Scientist: The target is the co-chaperone DjlA N-terminal domain-containing protein from Bacteroidota: MGLFNFGGAKPEIKDEKEAFLAIIYSAIAADGVVEPEEMNALVVTLANRRVFRGLDINDTFKRINKIHKESGSVLGIIEAAAPKVTDGYKETVFATAVDFLLSDGNVAGAEEKMLYDLKAALNISDSVAKNIVDVIVIKNK

The starting minibinder is: DEELKNIIGLYSMFLFLIFRRVKEEGKPQKVTINVRGVDFSMIAYPDDDTDEAIEKFIKRVEKEFQ

In silico complex, binder last:
């Protein structure tokens, strides 16, 4: 093993754009695939987000999948992604994951753990996280 | 057409996760996506090669908007 990795690319999260996609992937993977109509609505919502400008989503998601496979858990993805999320964007990322997972009302087990791990990894305080959850519960009524 | 590229990329990601579940459960699943008002359908089978099946399906979608 040399000083440089000249072989195939290591899977990594390169920047905030990729980190955002990785967190979305983690939320979906923790919840399992929802109904096609929910998937279609999510794609419409996300496709024009500024964060995706200039991002090769297909290439990025393939690298996220390699991280998931190698780590064996969504926690591995969260740990790779969170350091790339800026302080100015971390609440947006957390709220997006919360909105997705609370839309069906039943958050338990792996989904609840995913949100806890994400909150910790993003250094979001308990009070801010609670405010975000409360607003999303209100919005989703 | 960057919007279409993003739409296709997001659906490729979702289809991959659907295939993962189909293979874990051993039960085929019909998937319908809507791209710019046009519906496209496939059945994800447990025996499919995931990457090949998604690539073939996405090429159908791309051809519609050439």
């Amino acid at each position: 093993m040399g000083l440089f990795n000249f072989g195939g690319a290591k899977p990594e999260i390169k920047d905030e754009k990729e980190a955002f996609l990785a967190i979305i992937y983690s939320a979906i993977a923790a919840d399992g695939v929802v109904e096609p109509e929910e998937m279609n609505a999510l794609v419409v919502t996300l496709a024009n987000r500024r964060v995706f400008r200039g991002l090769d989503i297909n290439d990025t998601f393939k690298r996220i999948n390699k991280i998931h496979k190698e780590s064996g858990s969504v926690l591995g993805i969260i740990e790779a992604a969170a350091p790339k999320v800026t302080d100015g964007y971390k609440e947006t990322v957390f709220a997006t994951a919360v909105d997705f997972l609370l839309s069906d009302g039943n958050v338990a087990g792996a989904e609840e753990k995913m949100l806890y791990d994400l909150k910790a990894a993003l250094n979001i305080s308990d009070s801010v996280a609670k405010n975000i959850v409360d607003v999303i519960v209100i919005k989703n009524k | 057409d960057e919007e279409l590229k993003n739409i296709i990329g997001l659906y490729s990601m979702f289809l991959f996760l659907i295939f993962r579940r189909v293979k874990e459960e051993g039960k085929p699943q019909k998937v319908t996506i809507n791209v710019r008002g046009v519906d496209f359908s496939m059945i994800a089978y447990p025996d499919d090669d995931t990457d090949e099946a998604i690539e073939k399906f996405i090429k159908r979608v791309e051809k519609e908007f050439q």

Colleague: The structures are predictions, and every verdict on binding is computed from them rather than measured.

Scientist: The first variant makes two binder changes, L10→P and L17→I. L10 sits against the target's V43, L46, A47 and I57, and L17 against its Y25 and I28. What happens?

Colleague: Predicted affinity falls sharply, and no reliable bound arrangement emerges. Both positions lie in the binder's first helix. Proline lacks the backbone NH a helix needs, making it the likelier cause, though this pair cannot separate them.

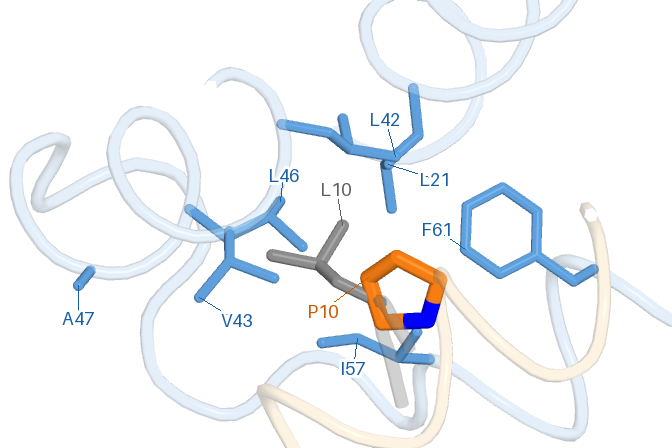
L10→P near the target's V43, L46, A47 and I57, with the old side chain gray, the new one orange and target residues blue. The close-ups each come from a single predicted structure, whose polar contacts are dashed; the text counts only contacts that most of the models share.

Scientist: What about L10→M alone, in that same hydrophobic patch?

Colleague: It is predicted to bind more weakly. Methionine reaches the same target residues, but the binder's I7 loses contact with the target's V43. A flexible, unbranched chain may fill this space less snugly than leucine.

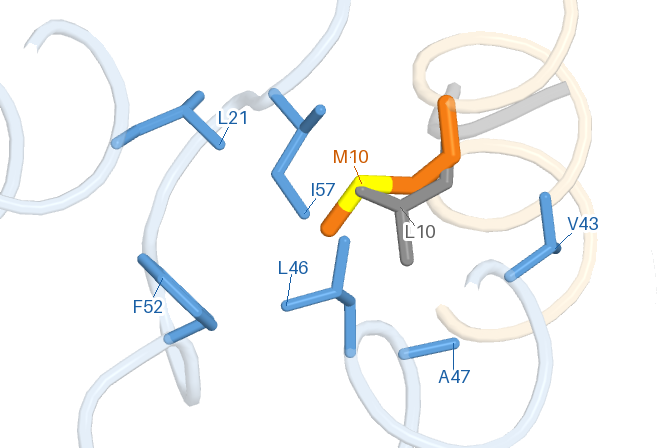
L10→M beside the target's V43, L46, A47 and I57.

Scientist: Next is G9→L, in the same helix. The glycine only grazes the target's I57.

Colleague: Predicted affinity falls, and the binder cannot be placed with confidence. There may be too little room for a large side chain here.

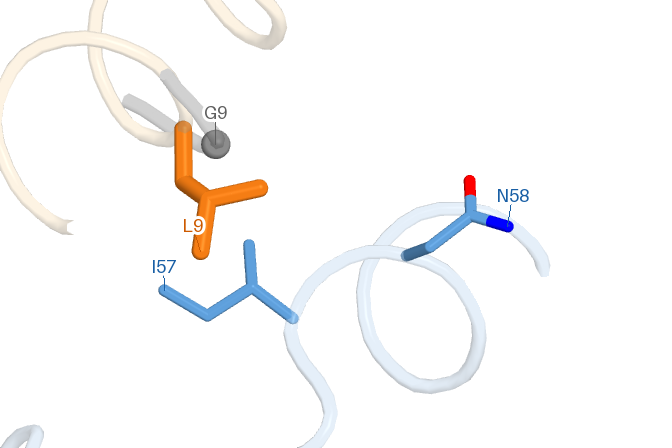
G9→L near the target's I57 and N58.

Scientist: How about N6→T with F14→R? N6 hydrogen-bonds to the backbone of the target's A47 and touches A47 and I57. F14 nestles among its I28, M39, L42 and V43.

Colleague: Weaker binding is predicted. T6 adds the target's F52 but loses the hydrogen bond. R14 retains only M39, which the binder's Y11 and I18 no longer touch. A charge probably suits this oily pocket poorly, but either change could contribute.

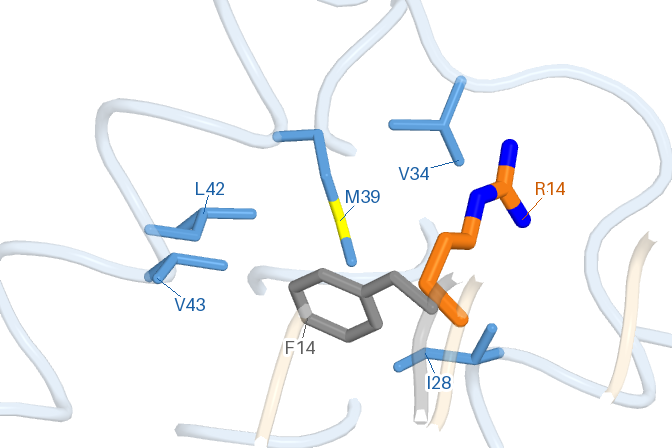
F14→R among the target's I28, M39, L42 and V43.

Scientist: Now G9→N with R21→L. G9 lies just by the target's I57, and R21, further along the helix, brushes its G32 and V33.

Colleague: Predicted affinity drops steeply, with no trustworthy model of the complex. Crowding at position 9 would fit the leucine result, though losing arginine near an acidic target loop could also matter.

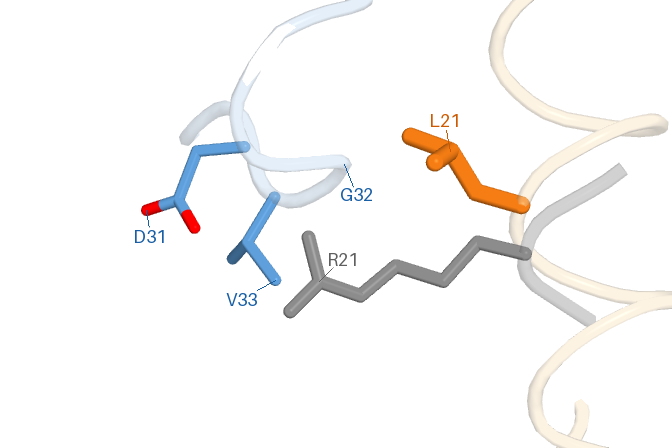
R21→L near the target's D31, G32 and V33.

Scientist: And N6→K with I18→L? N6 has that backbone bond to the target's A47, while I18 rests on its M39.

Colleague: Predicted affinity is about unchanged. K6 keeps the bond and the I57 contact, while L18 leaves M39 and only skims the target's V34. The binder's F14 gains the target's L46, but its I7 loses V43 and its R20 loses a hydrogen bond to H68. Lysine may be tolerated because it can still bond to A47.

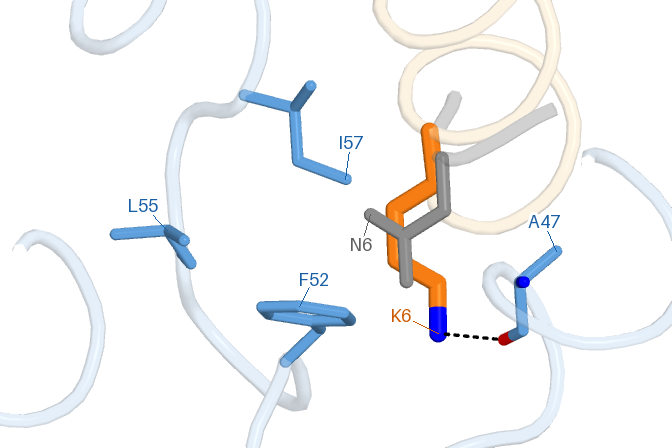
N6→K beside the target's A47 and I57.

Scientist: What does M13→I do? The methionine meets the target's L21, Y25 and F61.

Colleague: It leaves predicted binding much the same. Isoleucine, similarly sized and hydrophobic, keeps those partners. A salt bridge appears between the binder's R21 and the target's E35, without an evident benefit.

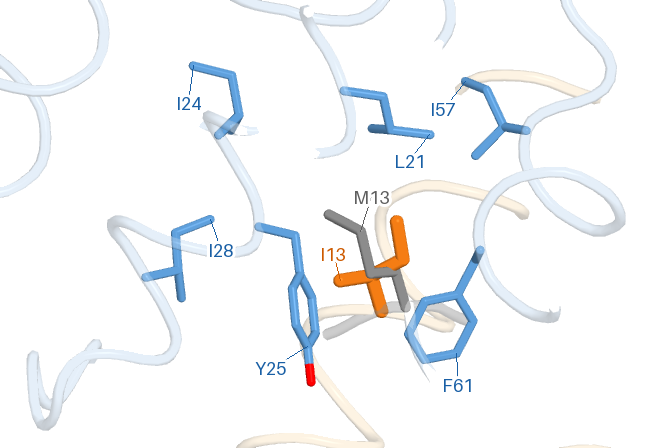
M13→I against the target's L21, Y25 and F61.

Scientist: Then I7→Y, where isoleucine leans on the target's V43?

Colleague: There is no clear shift in predicted affinity. Tyrosine keeps V43 and adds A47. The R21 salt bridge appears again, and the binder's I18 and V31 gain the target's V34 and P36, respectively. Position 7 seems to have room for a ring without rewarding it.

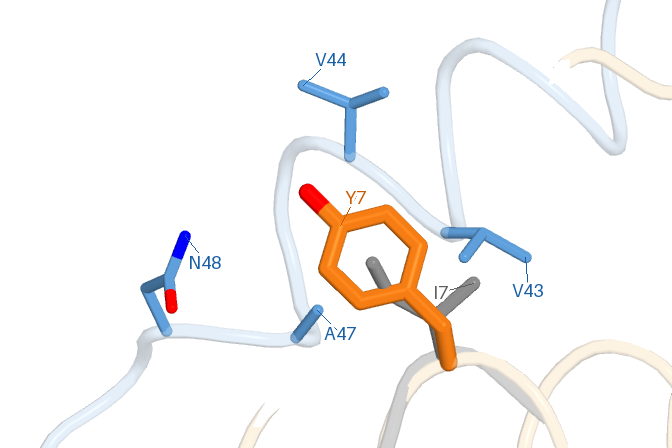
I7→Y by the target's V43 and A47.

Scientist: Take L10→W with M13→W. L10 covers the target's V43, L46, A47 and I57, and M13 its L21, Y25 and F61.

Colleague: This variant is predicted to bind more weakly. W10 also reaches L21, F52 and F61, and W13 trades L21 for I28. However, the binder's N6, I7 and F16 lose the target's I57, V43 and F61, respectively. Together, the bulky rings may prop the helix away from the surface.

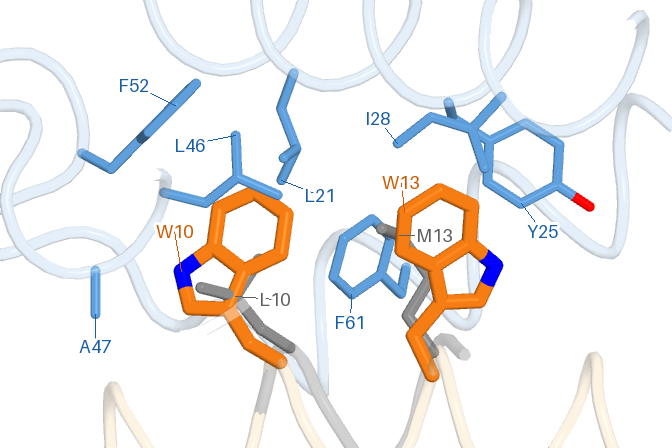
L10→W and M13→W among the target's L21, Y25, L46, F52 and F61.

Scientist: What about V31→M, on the binder's first strand? Valine makes only glancing contact with the target's M39.

Colleague: Predicted affinity holds steady. Methionine settles against M39, but this contact may be too peripheral to matter.

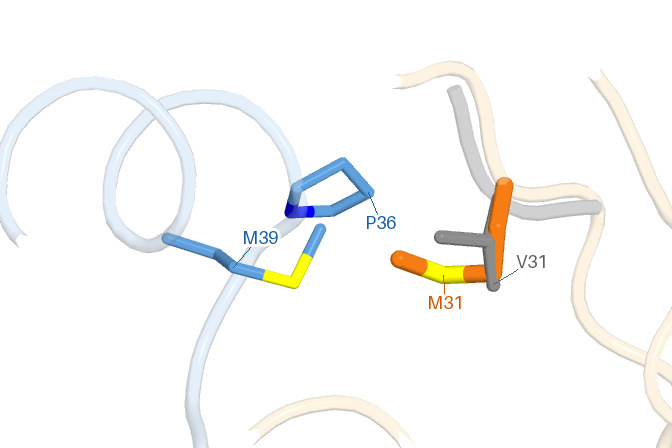
V31→M near the target's P36 and M39.

Scientist: Next, L10→F with L17→I. L10 occupies the target's patch around L46 and I57, and L17 touches its Y25 and I28.

Colleague: The prediction is roughly level with the current lead, still the starting design. F10 adds the target's L21 and F52, and I17 adds A29. The binder's F14 gains L46 while its I7 loses V43. Both hydrophobic replacements seem tolerated, which points further to proline as the problem in the first variant.

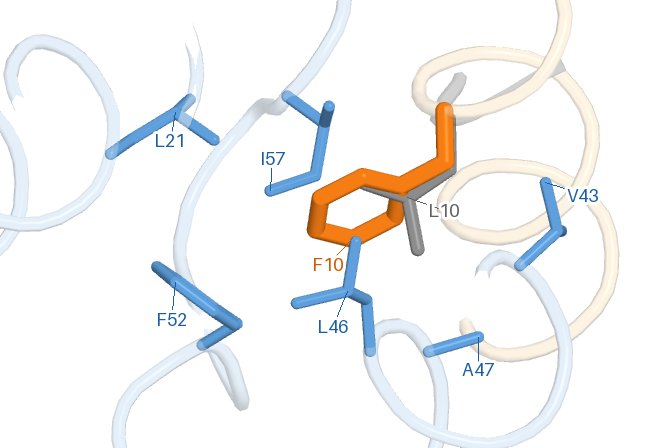
L10→F among the target's L21, L46, F52 and I57.

Scientist: And F14→Y with F16→Y? F14 fills the target's pocket by I28 and L42, and F16 lies against its F61 and N65.

Colleague: Predicted binding hardly moves. Y14 keeps M39 but otherwise shifts to the target's V34, hydrogen-bonding to its backbone. Y16 keeps only F61. The binder's L10 loses A47 and I57, and its I18 loses M39. The new bond may offset the lost packing.

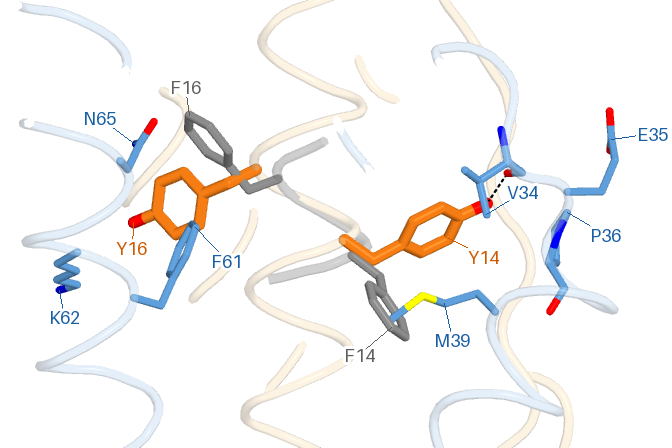
F14→Y and F16→Y near the target's V34, M39, F61 and N65.

Scientist: How does I18→Y fare, replacing the isoleucine on the target's M39?

Colleague: Predicted affinity rises, and this becomes the current lead. The tyrosine itself only brushes the target's V34. Elsewhere, the binder's S12 meets F61, its V31 meets P36, and its R21 forms the salt bridge to E35. The last two also appeared with I7→Y without benefit, so the contacts don't fully explain the gain.

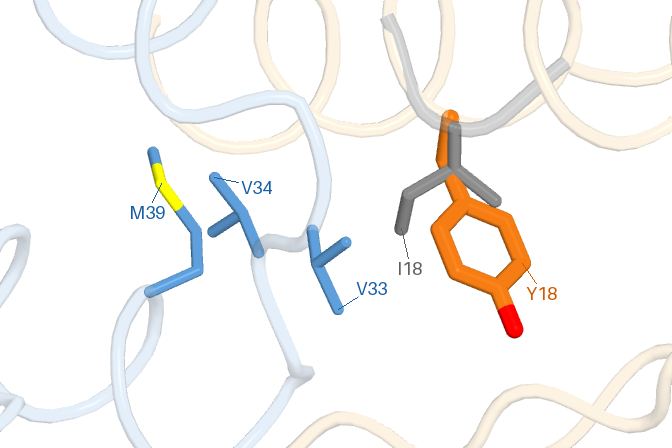
I18→Y near the target's V33, V34 and M39.

Scientist: With Y18 kept, what about L17→F and I33→L? L17 contacts the target's Y25 and I28, while I33, on the strand, scarcely reaches its N40.

Colleague: The pair is predicted to bind more tightly, so both changes join the current lead. F17 keeps its partners and adds A29. L33 and the binder's Y18 now lie against the target's P36, although its S12 loses F61. Better coverage of these nonpolar surfaces may help, but neither change can be credited alone.

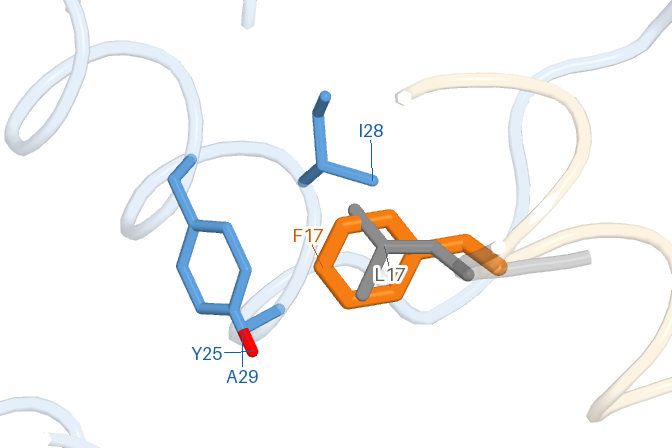
L17→F against the target's Y25, I28 and A29.

Scientist: On that design, consider I7→M with M13→F. I7 touches the target's V43, and M13 its L21, Y25 and F61.

Colleague: Predicted affinity falls a long way. M7 keeps V43, F13 adds I24 and I28, and the binder's L15 gains M39, so lost contacts are not the explanation. A ring at 13 may crowd the site, consistent with the tryptophan pair, but M7 could share the blame.

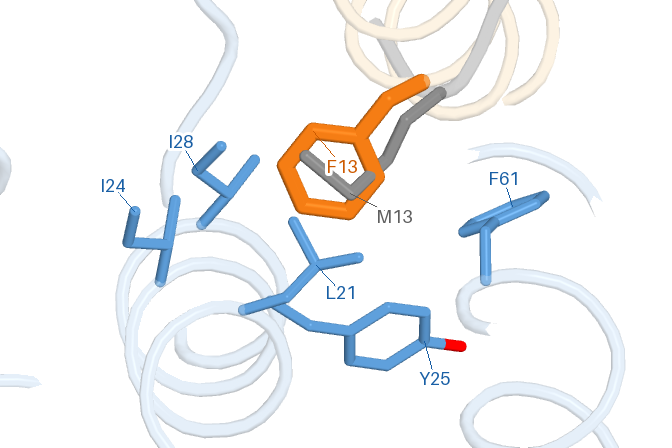
M13→F among the target's L21, I24, Y25, I28 and F61.

Scientist: Now L10→P with V31→M. In the current lead, L10 touches the target's L46, A47 and I57, and V31 its P36.

Colleague: Much weaker binding is predicted. Both positions keep their partners, and some contacts are added, including P10 with V43. But the binder's E2 loses the target's R53 and G54, and its E3 loses a hydrogen bond to N48. Since V31→M was neutral earlier, proline probably does the damage by distorting the start of the helix.

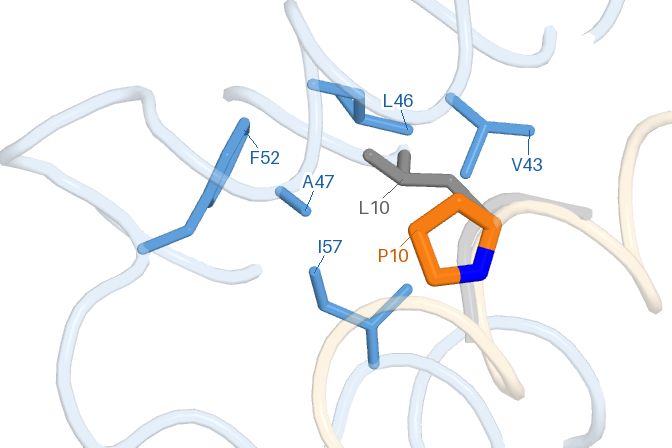
L10→P by the target's V43, L46, A47 and I57.

Scientist: What about F16→I, where the ring meets the target's F61 and N65?

Colleague: Predicted affinity falls. Isoleucine keeps F61 but not N65. The binder's I7 gains the target's A47, while its L10 loses A47 and its L33 loses P36. Tyrosine also lost N65 in a neutral pair, so the ring itself may be what matters.

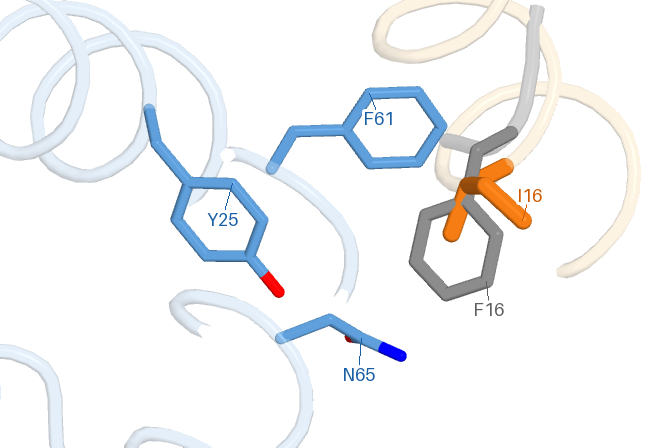
F16→I near the target's Y25, F61 and N65.

Scientist: Which design is best overall?

Colleague: The one carrying L17→F, I18→Y and I33→L. It has a confidently modelled interface and is predicted to bind far more tightly than the start: DEELKNIIGLYSMFLFFYFRRVKEEGKPQKVTLNVRGVDFSMIAYPDDDTDEAIEKFIKRVEKEFQ

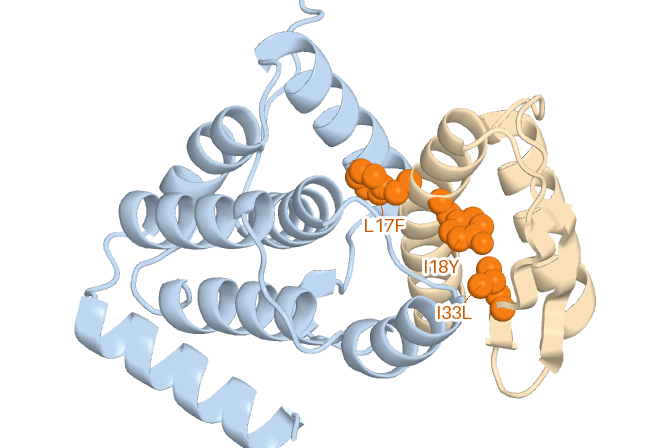
The final complex, with the target pale blue, the binder pale orange and side chains that differ from the start as orange spheres.

Scientist: So what does this target want from a binder?

Colleague: The predictions favor a helix with a hydrophobic face fitted to the target's helices. On the binder, position 10 suits leucine or possibly phenylalanine against the target's L46, A47 and I57. Position 13 suits methionine or isoleucine against L21, Y25 and F61. Aromatic rings are favored at 14, by I28 and M39, and at 16, by F61. The predicted gains come from tyrosine at 18, and from phenylalanine at 17 together with leucine at 33, covering the target's surface around Y25, A29 and P36.

Polar contacts frame that face. The binder's E2, E3 and N6 hydrogen-bond to the target's G54, N48 and A47, respectively, its Y11 and N34 bond to N40, and its R21 pairs with E35.

The predictions favor keeping glycine at 9 and avoiding proline or methionine at 10 and isoleucine at 16. Paired changes also caution against arginine at 14, tryptophan at 10 and large rings at 13. Extra contacts alone do not reliably raise predicted affinity.